Side-chain edits in a nanobody against a fungal HMA domain

A helical protein surface poses a mixed chemical problem: a binder must cover exposed nonpolar groups while leaving the charged and polar groups among them with either water or a bonding partner. The surface here belonged to an HMA domain-containing protein from Sordariomycetes, and the binder was a nanobody. All structures and binding outcomes were computed predictions, and none was measured.

Target sequence: MTRAYEFDVQMSCGGCASAVKRSVASMENVLSIDASVEKQKVNLTVADDVEFDLVRQAIEMSGNKVIEGRIIEDETDGKR

Starting nanobody: EVQLVESGGGLVQAGGSLRLFCAASGFTSDVSVSAWLRQAPGKRREWVATINSGGMALYADSVKDRFTISRDNAKNTVSLQMNSLKPEDTAIYFCARVEVDDSDLSGSAKIYWGQGTQVTVSS

A model of the two together, with the target as the first chain:
């Protein structure tokens, strides 16, 4: 099972986005990550044993502040 | 050639301590994140701890307050001090290093792995 998370993250430059990617990618079972300075968002796909709060902490370890976060559900999870 | 080599594993009784080391060579960037992960028999590989280039660390709940990750940039090593060891800490421990190309905002993370070192905790 996979899960998608989206975070609103204050990022001012490409270096900030790269730092977020490095921190999150170091954890096991992070399948994809997108960090957008334009959108101020970080989107991830993870295995379902990767906890939301742990991902939030990893983003903040990069030096970028998390404003809010959410679990993204779509209709494909309901159709399994 | 880039390489990560773990050492320091072994057999220890419950309640004991071990210190693992990860020596890195062939890397050209100091801007990286290093991690320890472990794989117990019959289980998936599990994240243990991460440390960034500035020395900030994050731990899995299962090891928090017992394990300490640290890095020595001059020696290009990362270590994991493991205290109050329990039989459930028995696993092969791997170090990992994560790099991202800062010149490309769409760049993907590259993860390098060591070969692993066995830690066995007897009761």

Numbering ran sequentially along each chain, without an antibody scheme. In the starting model, binder Val33, Val98 and Val100 gathered around target Arg22, while binder Thr50 hydrogen-bonded to target Ser26. Binder Trp47 and Leu58 lay against a second helix at target Leu54, and binder Arg45 formed a salt bridge with target Glu28. This design was the current lead at the outset, and each mutant was built from and compared with the lead at that point.

1. With A57T, the binder was expected to bind about as tightly as the current lead. In CDR2, alanine and threonine both only grazed target Met61, so the added hydroxyl and methyl groups apparently found little to do. The edit was not kept.

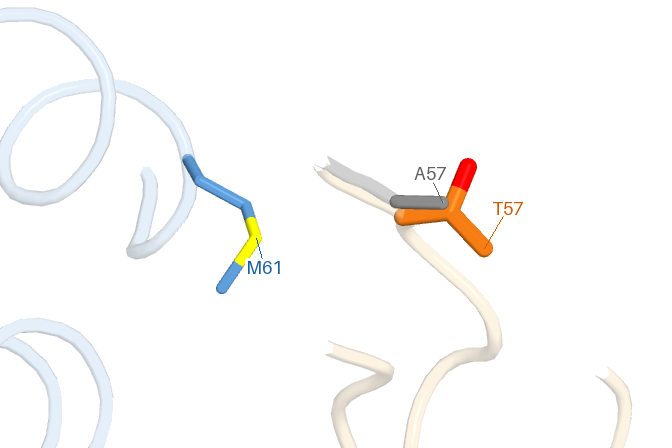
A57T near target Met61, with the old side chain gray, the new one orange and target residues blue. These views use one predicted model apiece and draw its polar contacts as dashes; the text goes by what most predictions agree on, which may be fewer bonds.

2. The G107E edit was predicted to hurt binding severely and was dropped. Gly107 in CDR3 had lightly touched target Lys21, but the mutant could not be placed reliably on the target. Although glutamate can pair with lysine, this position may have needed glycine's small size or backbone freedom.

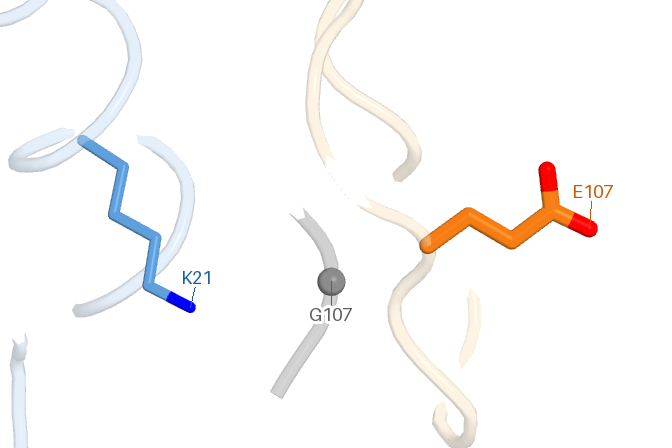
G107E laid onto the earlier design's pose, beside target Lys21.

3. In the T50Y+I111M mutant, predicted recognition of the target was far poorer than in the current lead. Thr50 in CDR2 had hydrogen-bonded to target Ser26 and rested against Met61, whereas Ile111 in CDR3 had only brushed target Ala25. No dependable complex emerged. Tyrosine may have crowded the threonine site, but the edits were not separated, and both were discarded.

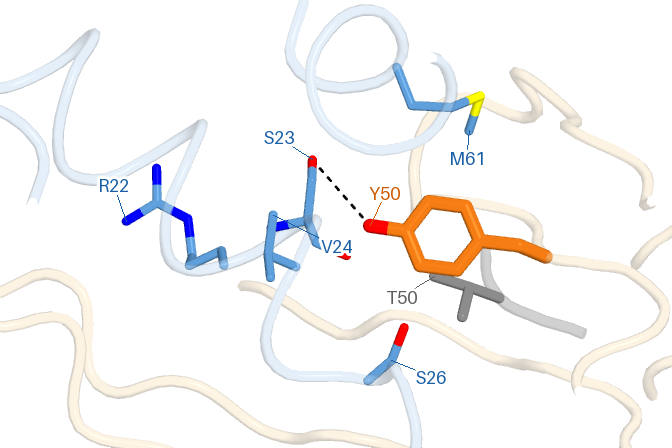
T50Y among target Arg22, Ser23, Val24, Ser26 and Met61.

4. The L58R+V98T mutant's modelled engagement with the target faded sharply. Leu58 in CDR2 had covered target Leu54, Gln57 and Ala58, and Val98 in CDR3 had covered target Arg22, Ala25 and Ser26. Polar groups plausibly suited these packing sites poorly, but the mutant's placement was uncertain and neither edit could be blamed alone. Neither was kept.

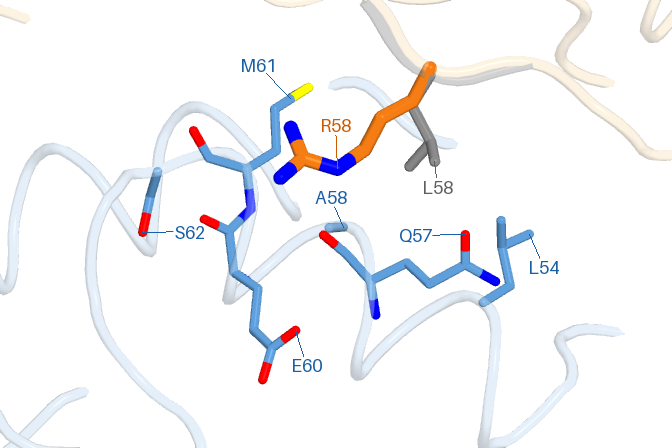
L58R laid onto the earlier pose, near target Leu54, Gln57, Ala58 and Met61.

5. With A109V, the binder was expected to bind more tightly. Ala109 in CDR3 had scarcely reached target Ala25, whereas valine packed against it. The two extra methyl groups probably closed a gap over that small nonpolar side chain. This mutant became the current lead.

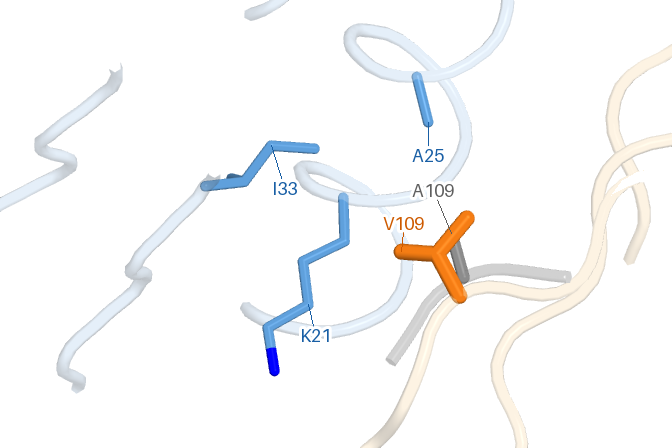
A109V with target Lys21, Ala25 and Ile33.

6. The D102Q edit was predicted to hurt binding greatly and was rejected. In the current lead, Asp102 of CDR3 hydrogen-bonded to target Ser18. Glutamine held no consistent contact, and the backbone hydrogen bond from binder Gly107 to target Lys21 also disappeared. The short carboxylate may therefore have helped position the surrounding loop.

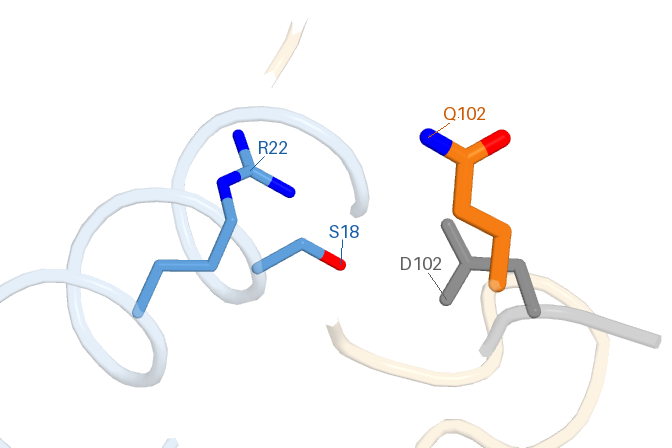
D102Q with target Ser18 and Arg22.

7. In the M56Y+D102Q mutant, computed recognition was far poorer than in the current lead. Met56 in CDR2 had lain against target Met61, and binder Asp102 had bonded to target Ser18, but the mutant had no trustworthy binding geometry. Because D102Q alone had been so costly, the tyrosine's own effect remained unknown. The lead was unchanged.

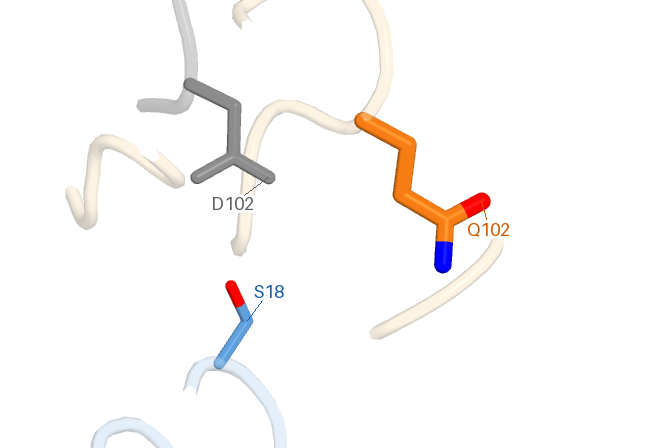
D102Q laid onto the earlier pose, beside target Ser18.

8. The G107Y mutant's predicted engagement fell steeply, so glycine stayed. The backbone of binder Gly107 had hydrogen-bonded to target Lys21, and with tyrosine no convincing complex was found. An acidic and an aromatic replacement had now fared alike, suggesting a constraint of space or loop shape.

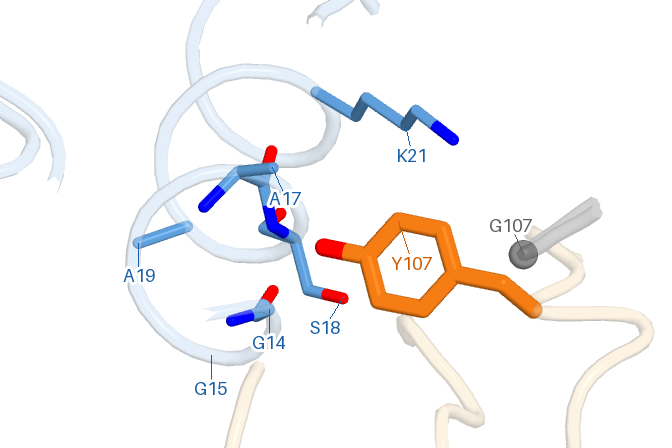
G107Y laid onto the earlier pose, near target Ala17, Ser18 and Lys21.

9. With V109I, the binder was expected to bind about as tightly as before. Isoleucine preserved this CDR3 position's contact with target Ala25 and also reached Lys21. Covering Ala25 seemed to be enough, since the extra contact brought no clear gain. Valine was retained.

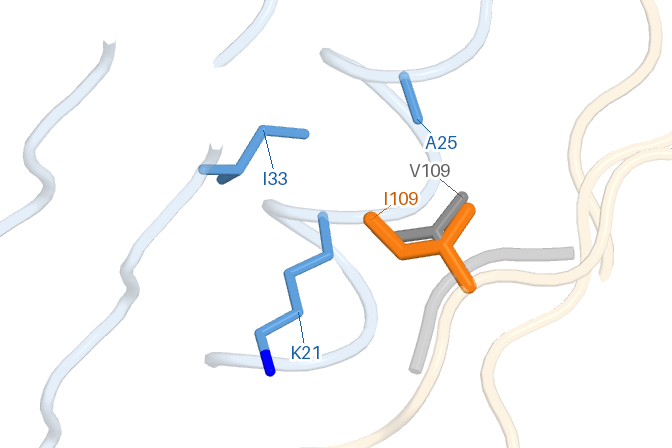
V109I with target Lys21, Ala25 and Ile33.

10. The V33Q+T50S pair hurt predicted binding badly and was set aside. In CDR1, Gln33 lay against target Arg22 and Ser23 as valine had. In CDR2, Ser50 kept the hydrogen bond to target Ser26 but lost threonine's packing against Ser26 and Met61. Binder Arg45 also stopped packing against target Glu28. Threonine's methyl group may have mattered, although the glutamine could have contributed too.

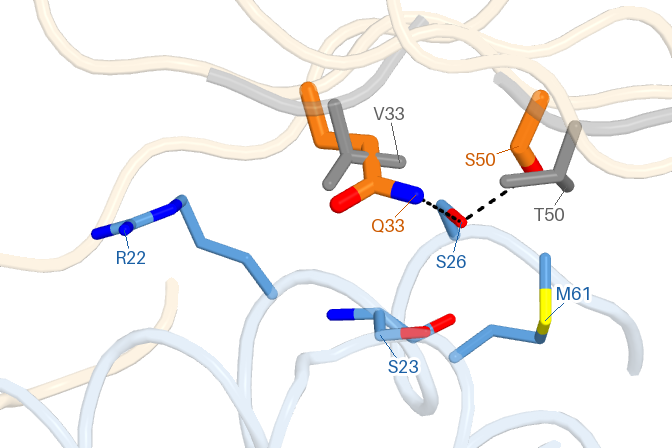
V33Q+T50S with target Arg22, Ser23, Ser26 and Met61.

11. In the V100Q mutant, modelled recognition was poorer than in the current lead. Glutamine kept this CDR3 position's packing against target Ser18 and Arg22 and hydrogen-bonded to both. Binder Asn52 and Val109 also gained packing, against target Met61 and Arg22 respectively. However, binder Asp102 and Gly107 lost their bonds to target Ser18 and Lys21, which apparently outweighed the gains. Valine stayed.

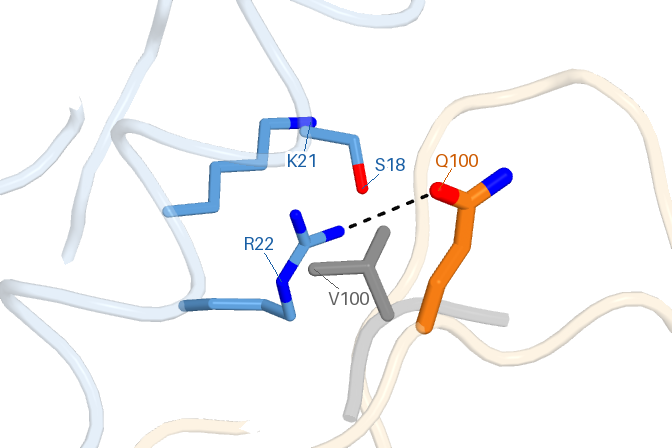
V100Q with target Ser18, Lys21 and Arg22.

12. The S32F+A57T mutant's engagement was predicted to intensify, and it became the current lead. Before and after, position 32 in CDR1 only skimmed target Arg22, and position 57 in CDR2 only skimmed target Met61, so the contacts did not explain the gain. The earlier neutrality of A57T pointed toward phenylalanine, but S32F was never tried alone.

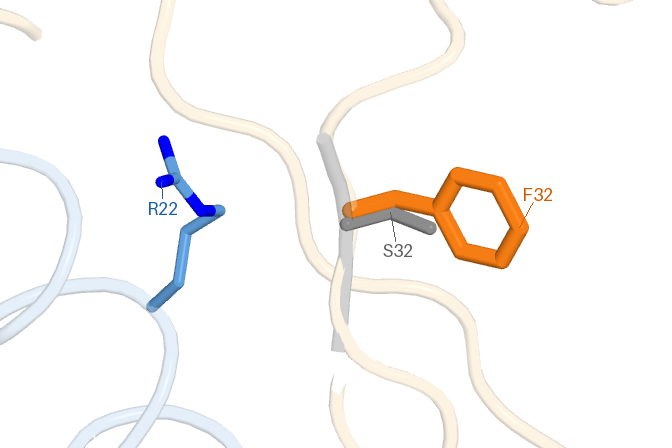
S32F beside target Arg22.

13. With V33Y, the binder was expected to bind far less tightly. Tyrosine in CDR1 kept valine's contact with target Arg22 and added Ser23 and Met61, while binder Met56 and Leu58 also gained packing against that methionine. These added contacts did not account for the loss, though the large ring may have strained the fit. The edit was dropped.

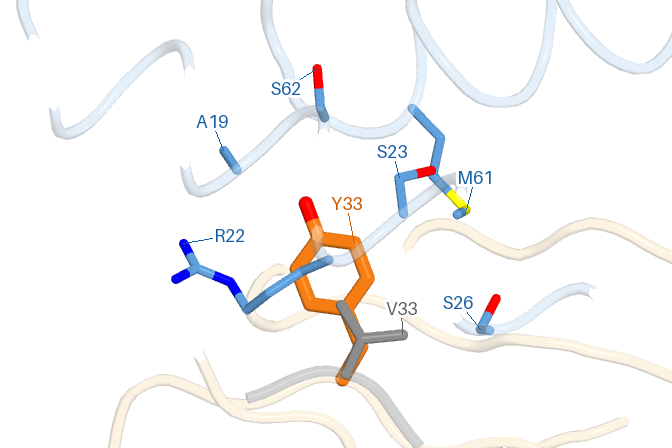
V33Y among target Arg22, Ser23, Ser26 and Met61.

14. The I111L edit was computed to hurt binding and was not kept. Isoleucine in CDR3 had made glancing contact with target Ala25, and leucine made no lasting contact at all. Moving the side-chain branch may have drawn it away, although so faint a contact offered only a partial explanation.

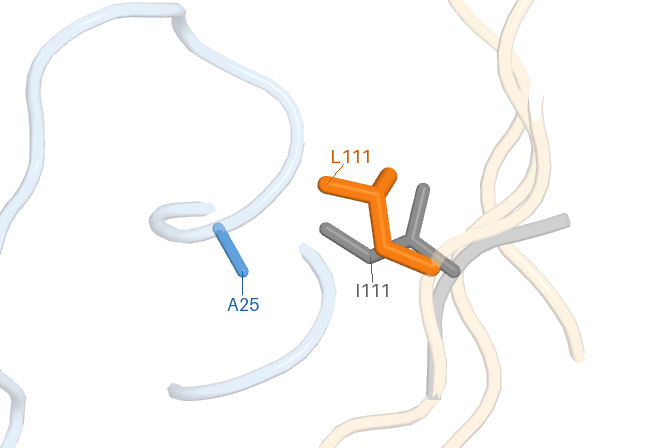
I111L beside target Ala25.

15. In the D102F mutant, predicted recognition was far poorer than in the current lead, and aspartate stayed. A phenylalanine side chain could not replace the hydrogen bond to target Ser18, and the binder's placement became uncertain. Together with D102Q, this suggested a specific need for a short, charged acceptor here in CDR3.

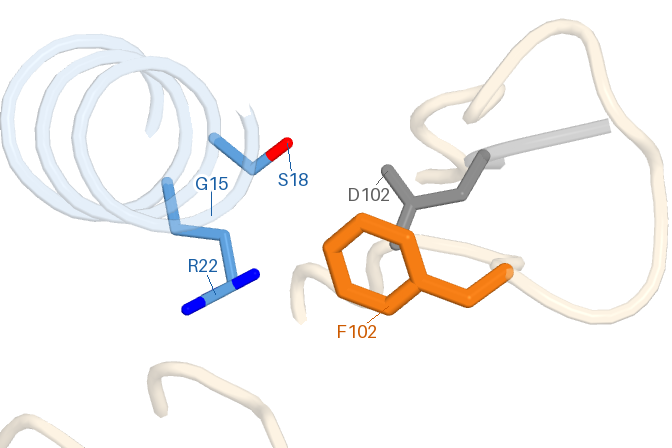
D102F laid onto the earlier pose, near target Gly15, Ser18 and Arg22.

16. The V100A mutant's modelled engagement faded, so valine remained. Alanine hardly reached target Ser18 and Arg22. Binder Val109 gained contact with that arginine, but binder Arg45 lost its packing against target Glu28, and binder Asp102 and Gly107 again lost their hydrogen bonds. Since both a longer and a shorter residue disrupted those bonds, valine's shape probably supported the CDR3 loop.

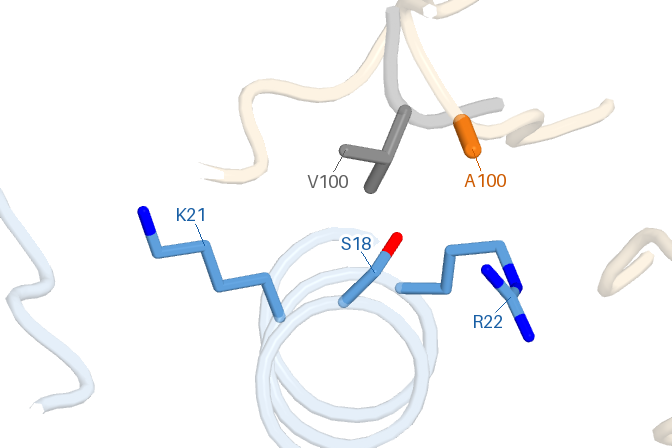
V100A with target Ser18, Lys21 and Arg22.

17. With I111K, the binder was expected to bind more tightly, and the edit was kept. Where isoleucine had just brushed target Ala25, lysine hydrogen-bonded to the backbone of target Ala25 and Met27. Binder Ala35 also settled against target Ser26. Carbonyl groups are often exposed where a helix ends, and lysine probably offered them a donor that isoleucine and leucine lacked.

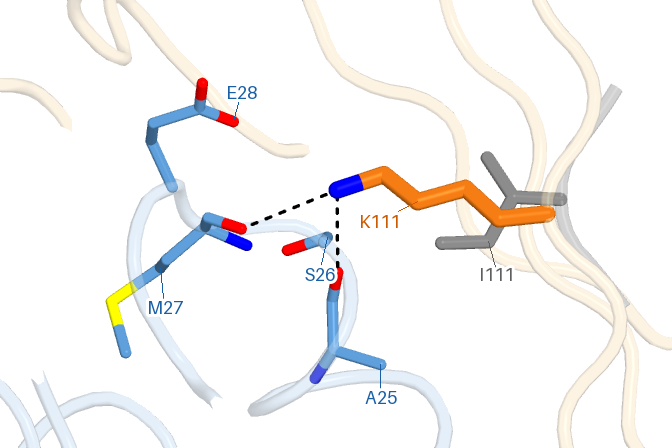
I111K with target Ala25, Ser26, Met27 and Glu28.

The best design overall carried S32F+A57T+A109V+I111K. It was predicted to bind far better than the start, and its interface was modelled with confidence.

Final nanobody: EVQLVESGGGLVQAGGSLRLFCAASGFTSDVFVSAWLRQAPGKRREWVATINSGGMTLYADSVKDRFTISRDNAKNTVSLQMNSLKPEDTAIYFCARVEVDDSDLSGSVKKYWGQGTQVTVSS

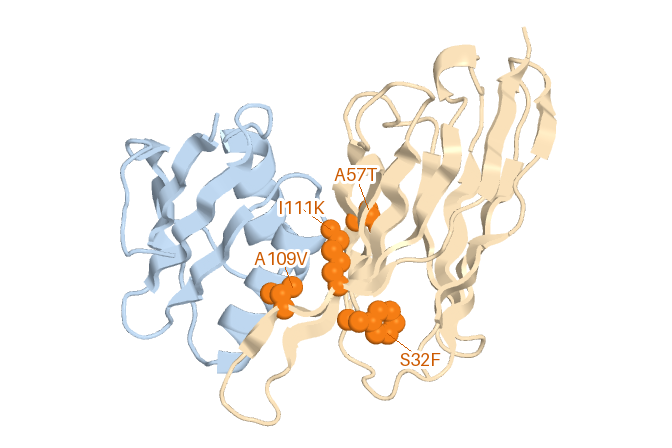
The whole final complex, with the target pale blue, the binder pale orange and side chains that differ from the start as orange spheres.

For this target, the predictions favored compact, branched side chains along the helix bearing target Arg22 and Ser26: valine at binder positions 33, 98 and 100, threonine at 50, and valine or isoleucine at 109. Binder Leu58 covered the second helix, although positions 50, 58 and 98 were only edited in pairs. Binder Leu37, Arg45, Trp47 and Asn52 also carried the interface but were never varied.

The favored polar contacts joined binder Asp102 to target Ser18, the backbone of binder Gly107 to target Lys21, and binder Lys111 to the target backbone at the helix end. The predictions argued against replacing Asp102, putting a large side chain at 107, placing tyrosine at 33, or lengthening or trimming Val100. They tended to favor edits at lightly engaged positions that left the existing CDR3 hydrogen bonds intact.